# Reading a minibinder's interface with a NUDIX hydrolase

The surface this binder covers mixes an acidic helix, strands carrying both charged and nonpolar side chains, and loops with exposed hydrophobic residues. It belongs to a MutT/NUDIX family hydrolase/pyrophosphatase from Pseudobdellovibrio exovorus. All structures and outcomes here are computed predictions, and none has been measured.

Target sequence: MDIVRGINQSNLMPNQQNKQIIEVVALALRNTVSGRFLLARRKAGGSGAGEWEFPGGKLEVGESPQAGLVREIQEELLFDLSGRSLFRVGSHVHNYSGRLIRIELWLAEVDFSPEFQLVDHDEVNWYELSQMSEVNLSEGDKTFISLLNSYSR

Starting binder, 81 residues: MRRWEDLSPEERREVEEAYRRFYEALLRRKAQGRGGPFSPADREYIERRAELEEATRKYFPNFSRVFGGLTARLLRRYRAQ

The two are predicted to dock like this:
Amino acid sequence: MDIVRGINQSNLMPNQQNKQIIEVVALALRNTVSGRFLLARRKAGGSGAGEWEFPGGKLEVGESPQAGLVREIQEELLFDLSGRSLFRVGSHVHNYSGRLIRIELWLAEVDFSPEFQLVDHDEVNWYELSQMSEVNLSEGDKTFISLLNSYSR
Amino acid sequence: MRRWEDLSPEERREVEEAYRRFYEALLRRKAQGRGGPFSPADREYIERRAELEEATRKYFPNFSRVFGGLTARLLRRYRAQ
């Protein structure tokens, strides 16, 4: 069953794991000068602490992927994506110990390194795709390395 | 058009308190990870965000135009406490 079809407020209901996939959006922010992508490291004290990720978060009921991404990135990095072109790269379903999430990756581009303010991450950095195997990348994001390689070509 | 500097101390405290509650709820929601199940933390975050939006719209009718600058200011003030 598609979690998007549960937009009639079922996404706000607690614990409906048997009938829903959690919808997540993530940002592939590319610096067009370097060709590198932004990753953010989750800070201590929570799930996935110390893991690097493409920043993003859960969609809400009735929220488009683009609107959710703009909201999440503003909240996490104080970076304004509104008005920028957003390109859908792809998605994949990941199993976090019986919880299914669909992570949908969207591309945006900058030609400079923005000044970020970090909220729920303790570090950001720019990586080439070939470098991402050298960082502790979230398991749910590893598929995006190959997706971005194919997309860029 | 009102700016942050145009607010009274009481008006600023209202917005700052709404931001504090929102920021703490945001952090609790984020601590679950982006793959965490929907939970009371998600509900609280949504409620606190709506309260912050209401408080800011009350004094800043063009909220979308001031959003980035306002949230950066509120974050700096929260962290300075």
């Amino acid at each position: 069953m598609d979690i998007v079809r549960g937009i009639n407020q079922s996404n706000l209901m607690p614990n409906q794991q048997n009938k829903q996939i959690i919808e997540v959006v993530a940002l592939a922010l590319r610096n067009t000068v370097s060709g590198r992508f932004l990753l953010a490291r989750r800070k201590a004290g929570g799930s996935g602490a110390g893991e690097w990720e493409f920043p993003g978060g859960k969609l809400e009921v009735g929220e488009s992927p683009q609107a959710g991404l703009v909201r999440e990135i503003q909240e996490e990095l104080l970076f304004d994506l509104s008005g920028r072109s957003l390109f859908r790269v792809g998605s994949h379903v990941h199993n976090y110990s019986g919880r299914l999430i669909r992570i949908e990756l969207w591309l945006a581009e900058v030609d400079f390194s923005p000044e970020f303010q970090l909220v729920d991450h303790d570090e950001v950095n720019w990586y080439e795709l070939s470098q991402m195997s050298e960082v502790n990348l979230s398991e749910g994001d590893k598929t995006f390395i190959s997706l971005l390689n194919s997309y860029s070509r | 058009m009102r700016r942050w500097e145009d607010l009274s101390p009481e008006e600023r405290r209202e917005v700052e308190e709404a931001y504090r509650r929102f920021y703490e709820a945001l952090l609790r929601r984020k601590a679950q990870g982006r793959g965490g199940p929907f939970s009371p933390a998600d509900r609280e975050y949504i409620e606190r965000r709506a309260e912050l939006e209401e408080a800011t719209r009350k004094y800043f009718p063009n909220f979308s135009r001031v959003f980035g600058g306002l949230t950066a200011r509120l974050l700096r003030r929260y962290r300075a406490q």

The binder's first helix lies against the target's Glu72, Glu75, Glu76, Val119 and Asp120. The following loop reaches the target's Glu53, Lys58 and Arg99, the second helix meets its Glu60 and Arg71, and the third runs past its Gln74 and Leu78. Every swap is in the binder, and each variant is compared with the current lead, initially the starting design.

## A31Y, G33Y and L75M

What happens when tyrosines enter the first helix and the loop after it, and methionine enters the third helix? The predicted effect is strongly negative.

Ala31 makes a backbone hydrogen bond with the target's Ser47, whereas Tyr31 meets the target's Arg42 and Glu53. Tyr33 reaches the target's Ile22, Lys58, Tyr96, Arg99 and Ile101, far more than glycine does, and Met75 trades the target's Leu78 and Gln117 for Val119. However, the binder shifts, and its Arg34 loses the salt bridge to the target's Glu53. The new bulk probably displaces a well-fitted arrangement.

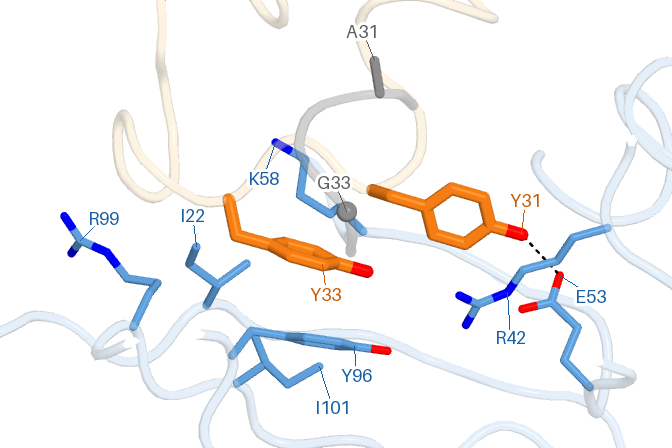
G33Y and A31Y near the target's Arg42, Glu53, Lys58 and Tyr96, with the old binder laid onto the new pose, old side chains gray, new ones orange and target residues blue. Only one of the repeated predictions is pictured each time, with dashes for its possible hydrogen bonds; a bond that most other predictions lack is treated as absent in the text.

## R34W and F38M

How does the loop fare with tryptophan at 34 and methionine at 38? The calculation disfavors the pair.

Arg34 forms salt bridges with the target's Glu53 and Asp141. Tryptophan keeps the contact with the target's Val24 and reaches Tyr96 and Ile101, but cannot pair with acids, which plausibly explains the loss. Met38 also gives up phenylalanine's faint contact with the target's Pro14 and Lys58.

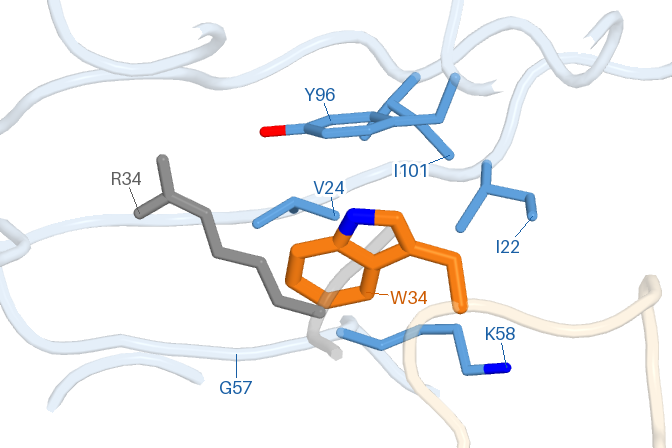
R34W among the target's Val24, Lys58, Tyr96 and Ile101, with the old binder laid onto the new pose.

## R29F, K30L and F38M

What if two basic residues in the first helix become hydrophobic, alongside methionine at 38? The predicted effect is negative.

Arg29 and Lys30 both pair with the target's Glu72, and Lys30 also pairs with Glu76. Phe29 rests against the target's Lys58 and Leu30 stays beside Glu76 and Asp120, but those salt bridges disappear, as do side-chain hydrogen bonds to the target's backbone. Met38 remains peripheral. Leaving the acids without partners is the likely cost.

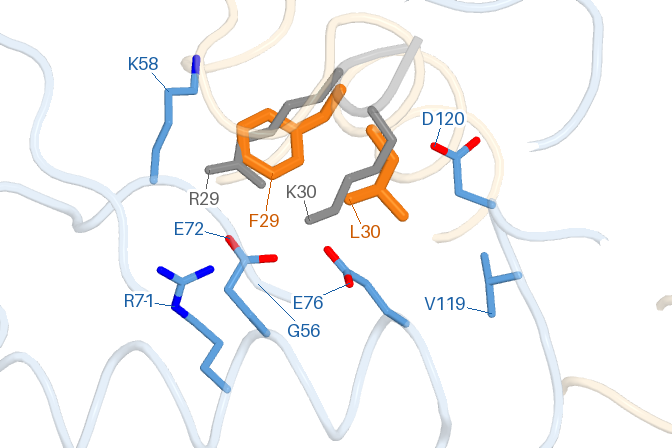
K30L and R29F beside the target's Lys58, Glu72, Glu76 and Asp120.

## Y23P and L26Q

How do proline and glutamine affect the first helix? This variant is heavily disfavored by the calculation.

Tyr23 covers the target's Val119, a contact proline does not keep. Gln26 stays against the target's Glu75, as leucine does, and adds a hydrogen bond to its backbone. Farther away, the binder's Arg79 loses its hydrogen bond to the backbone of the target's Leu118. Proline, which lacks a backbone NH and disrupts helices, is the likelier culprit.

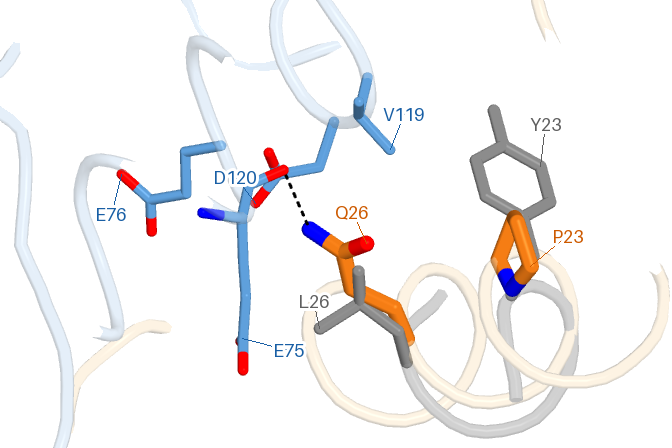
L26Q and Y23P near the target's Glu75 and Val119.

## L26E, F38K and G68W

What comes of an acid in the first helix, lysine in the loop and tryptophan in the third helix? The predicted effect is about neutral, so the starting design remains the current lead.

Glu26 replaces leucine's contact with the target's Glu75 with a position close to the like charges of Glu72, Glu75, Glu76 and Asp120. Lys38 only grazes the target. Trp68 covers the target's Gln74, Leu78, Phe79 and Asp80, where glycine merely brushes Gln74. Better packing may offset charge repulsion.

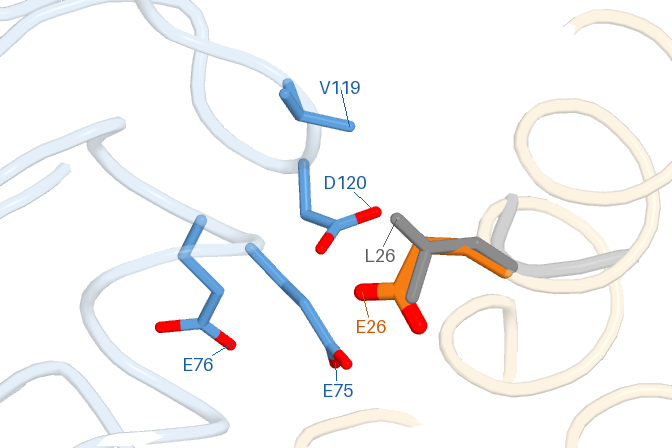
L26E beside the target's Glu75, Glu76 and Asp120.

## G35V, G36E and Y45E

What follows from replacing two loop glycines and a tyrosine in the second helix? The predicted effect is severely negative, and the model cannot place the binder with confidence.

In the current lead, the backbones of Gly35 and Gly36 hydrogen-bond to the target's Arg99 and Lys58, respectively, while Tyr45 bonds to its Arg71 and Glu75. The variant's contacts are unknown. Branched valine could strain the loop, and Glu45 could repel the target's Glu75, but both ideas are conjecture.

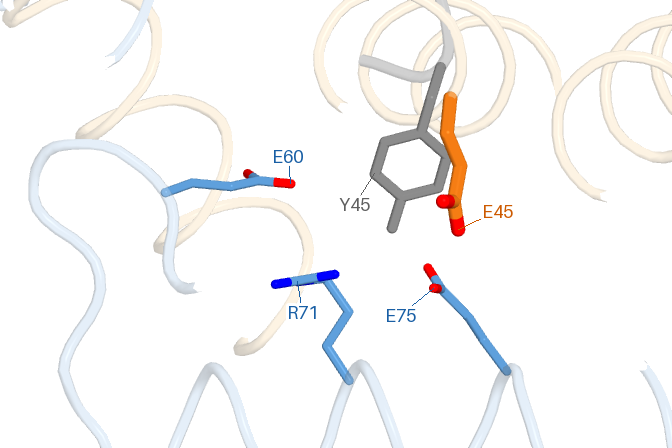
Y45E near the target's Glu60, Arg71 and Glu75, with the variant laid onto the earlier design's pose.

## P40E, Y59F and G68I

How does the design respond to two swaps in the second helix and isoleucine in the third? The calculation favors this variant, and all three swaps carry forward in the new current lead.

Positions 40 and 59 make no lasting target contact before or after. Ile68 fills the space glycine leaves, settling against the target's Gln74, Leu78, Phe79 and Asp80. A nonpolar side chain suits this partly hydrophobic patch and is the most visible explanation, though the other swaps may contribute.

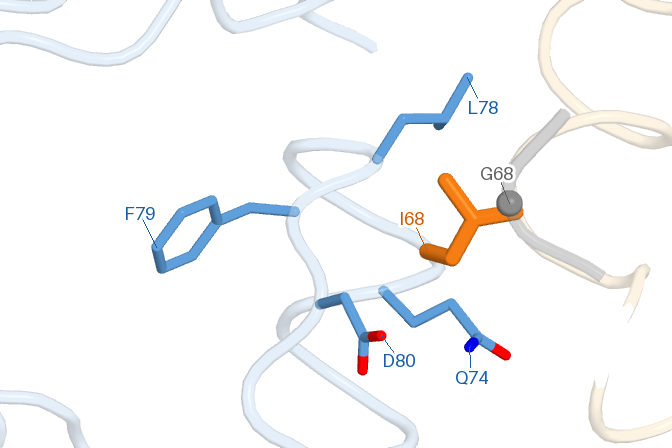
G68I against the target's Gln74, Leu78, Phe79 and Asp80.

## E54H and L75A

What do histidine in the second helix and alanine in the third do? Their predicted effect is negative.

Position 54 stays off the interface. In the current lead, Leu75 lightly touches the target's Leu78, Gln117 and Val119, while alanine contacts just Leu78. The binder's Phe67 also loses its contact with the target's Gln74. The smaller residue may alter how the third helix sits.

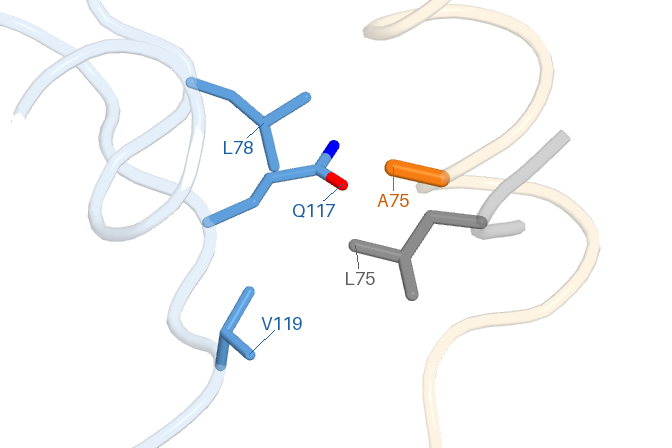
L75A near the target's Leu78, Gln117 and Val119.

## E47R and R76Y

What about a charge reversal in the second helix with tyrosine in the third? The variant is disfavored by the calculation.

Neither glutamate nor arginine at 47 engages the target, and Tyr76 loses arginine's glancing contact with the target's Gln117. The binder's Arg34 packs less closely with the target's Glu53 and Gly56. These small changes do not clearly explain the result.

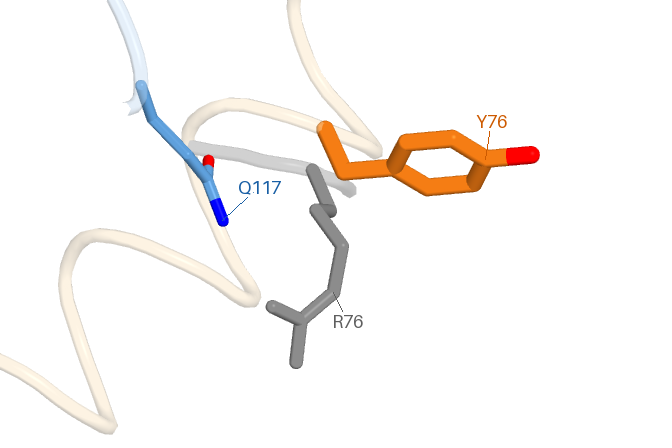
R76Y near the target's Gln117.

## Q32R, F38P and A50E

How do arginine ending the first helix, proline in the loop and glutamate in the second helix fare together? The predicted effect is negative.

Position 32 remains at the fringe near the target's Ser47, and position 50 stays clear of the target. In the current lead, Phe38 nestles against the target's Met13, Pro14, Ile22 and Lys58. Proline loses these contacts, and the neighboring Pro37 loses its backbone hydrogen bond to the target's Lys58, suggesting that the loop is reshaped.

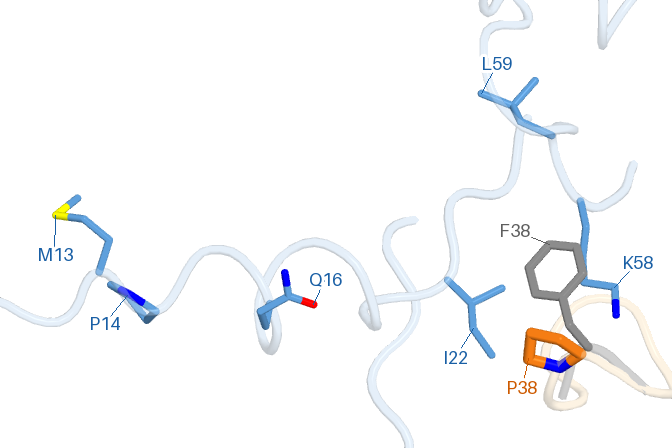
F38P near the target's Met13, Pro14, Ile22 and Lys58.

## E40P and I68S

What happens when proline returns to 40 and serine takes position 68? The calculation disfavors the change.

Position 40 again makes no steady contact. Small, polar Ser68 only skims the target's Gln74, abandoning the Leu78, Phe79 and Asp80 contacts of isoleucine. This supports a role for bulk at 68, although the swap at 40 prevents a clean attribution.

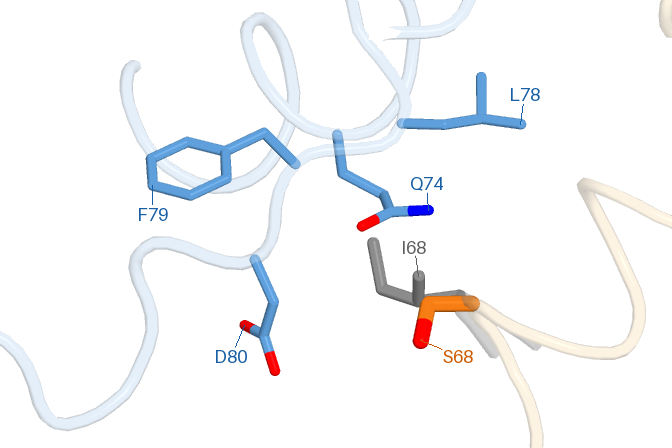
I68S beside the target's Gln74, Leu78, Phe79 and Asp80.

## T56A and S64A

What is the effect of alanines in the second and third helices? The predicted effect is positive, and the current lead now includes both.

Neither position contacts the target steadily, before or after. Elsewhere, the binder's Leu27 gains contact with the target's Asp120 and its Phe67 with the target's Glu75, while its Leu26 and Arg34 lose some packing. The contacts offer no clear explanation. Alanine's preference for helices may steady the binder's fold.

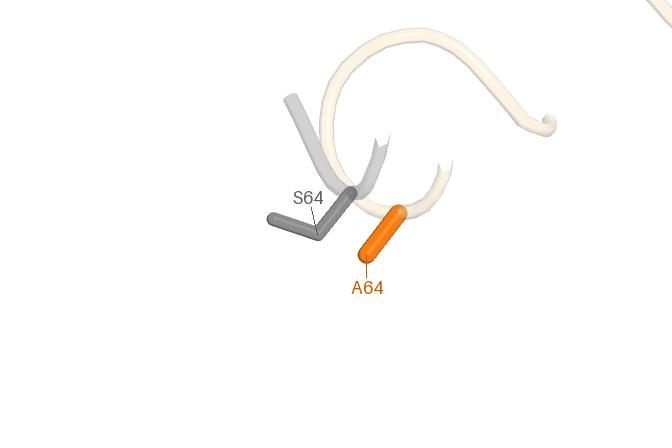
S64A, with no target residue close enough to be drawn.

## D6S, G36A and R43E

What results from alanine in the interface loop, serine near the N-terminus and glutamate in the second helix? The calculation is essentially indifferent, and the current lead stands.

Positions 6 and 43 remain away from the target. Ala36 preserves glycine's backbone hydrogen bond to the target's Lys58, so there appears to be room for a methyl group.

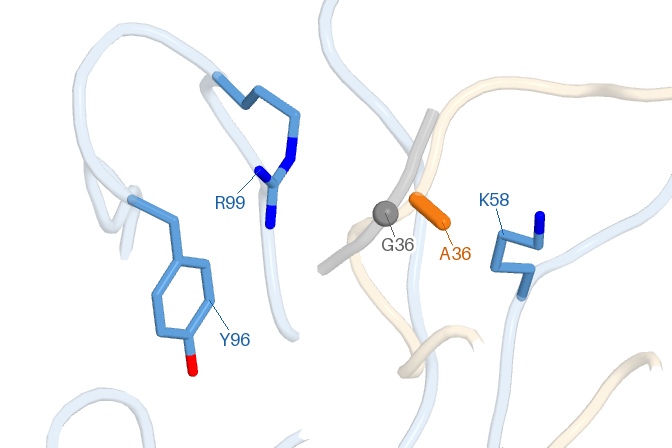
G36A near the target's Lys58, Tyr96 and Arg99.

## Q32R and G36A

How does that alanine fare when paired with arginine at 32? The prediction is about unchanged, and neither swap is kept.

Arg32, like glutamine, only brushes the target's Ser47, and Ala36 retains the backbone bond to the target's Lys58. Both appear tolerated, which points toward F38P or A50E as the source of the earlier loss involving Q32R.

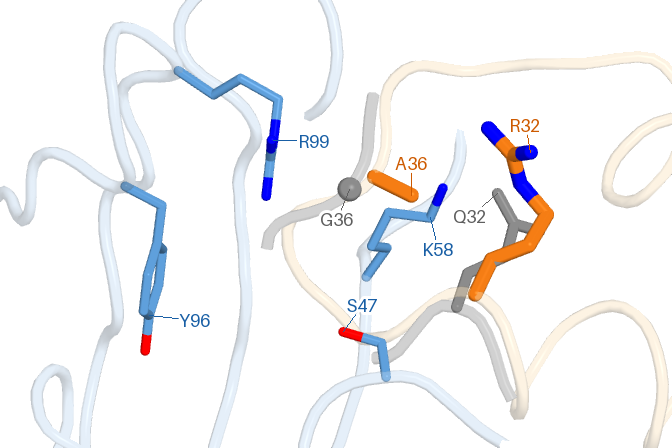
G36A and Q32R near the target's Ser47, Lys58 and Arg99.

## Y23F and G69L

What if the first helix loses a hydroxyl and the third gains a leucine? The pair has a negative predicted effect.

Phe23 covers the target's Val119 as tyrosine does, and position 69 stays out of contact. Nearby, the binder's Phe22 and Leu27 lose their contacts with the target's Glu75 and Asp120, respectively, and its Lys30 loses a hydrogen bond to the backbone of the target's Gly56. Other contacts are gained, and either swap could be behind the rearrangement.

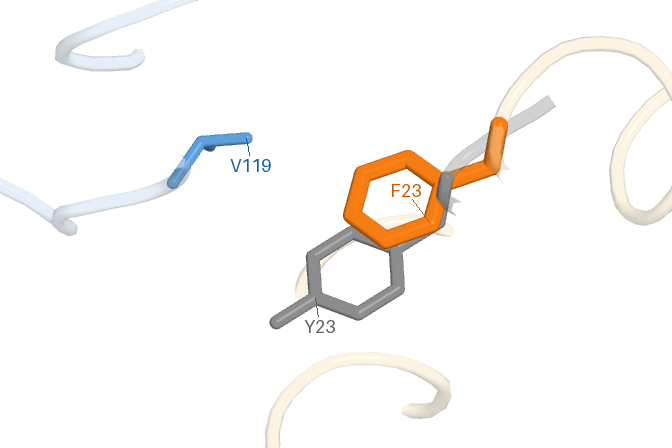
Y23F beside the target's Val119.

## G36A, F38P and F60G

What comes of alanine and proline in the interface loop, with glycine in the loop after the second helix? The calculation strongly disfavors this combination.

Ala36 keeps its backbone bond to the target's Lys58, while Pro38 loses phenylalanine's now faint contact with that residue. The binder's Arg29 also loses its bond to the same lysine's backbone. Position 60 has no steady target contact either way, but removing its ring may weaken the binder's own packing. Since Ala36 is tolerated elsewhere, F38P and F60G are the likelier causes.

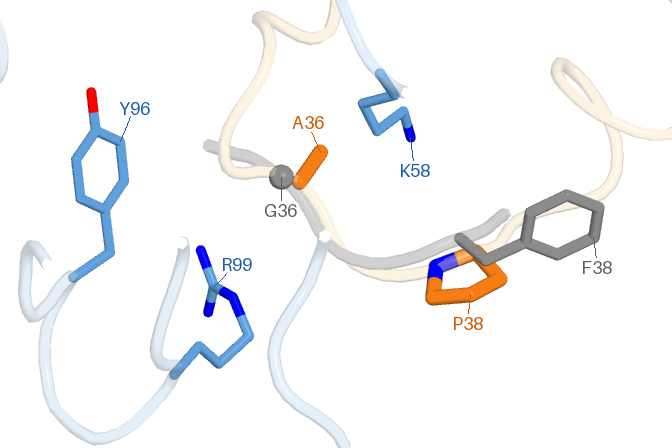
G36A and F38P near the target's Lys58, Tyr96 and Arg99.

## The resulting design

The best design overall carries P40E, T56A, Y59F, S64A and G68I. The calculation favors it over the start and models its interface with confidence.

Final sequence: MRRWEDLSPEERREVEEAYRRFYEALLRRKAQGRGGPFSEADREYIERRAELEEAARKFFPNFARVFIGLTARLLRRYRAQ

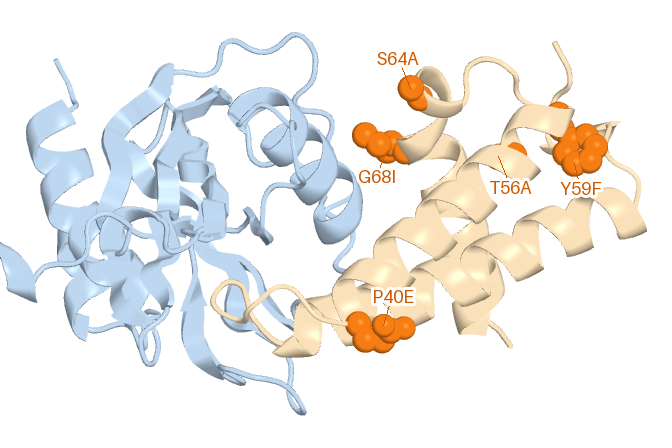
The whole final complex, with the target pale blue, the binder pale orange and side chains that differ from the start as orange spheres.

## What this target wants from a binder

The predictions favor basic side chains facing the target's acids: binder Arg29 and Lys30 at the target's Glu72 and Glu76, and binder Arg34 at its Glu53 and Asp141. The second helix keeps complementary partners too, with Asp42, Tyr45 and Arg49 meeting the target's Lys58, Glu75 and Glu60, respectively.

Around this polar center, the favored design places binder Tyr23 and Leu27 over the target's Val119, and a sizable hydrophobic residue at binder position 68 against the target's Leu78 and Phe79. Small residues at 31, 33, 35 and 36 appear to suit the close approach of the binder's backbone, with alanine tolerated at 36. Alanines at 56 and 64 are favored together, despite lying off the interface.

The calculation disfavors variants that replace the binder's salt-bridging residues with hydrophobic ones, crowd positions 31 and 33, put proline at 23 or 38, or shrink the side chains at 60, 68 or 75. Because these swaps come in groups, each individual preference remains an inference.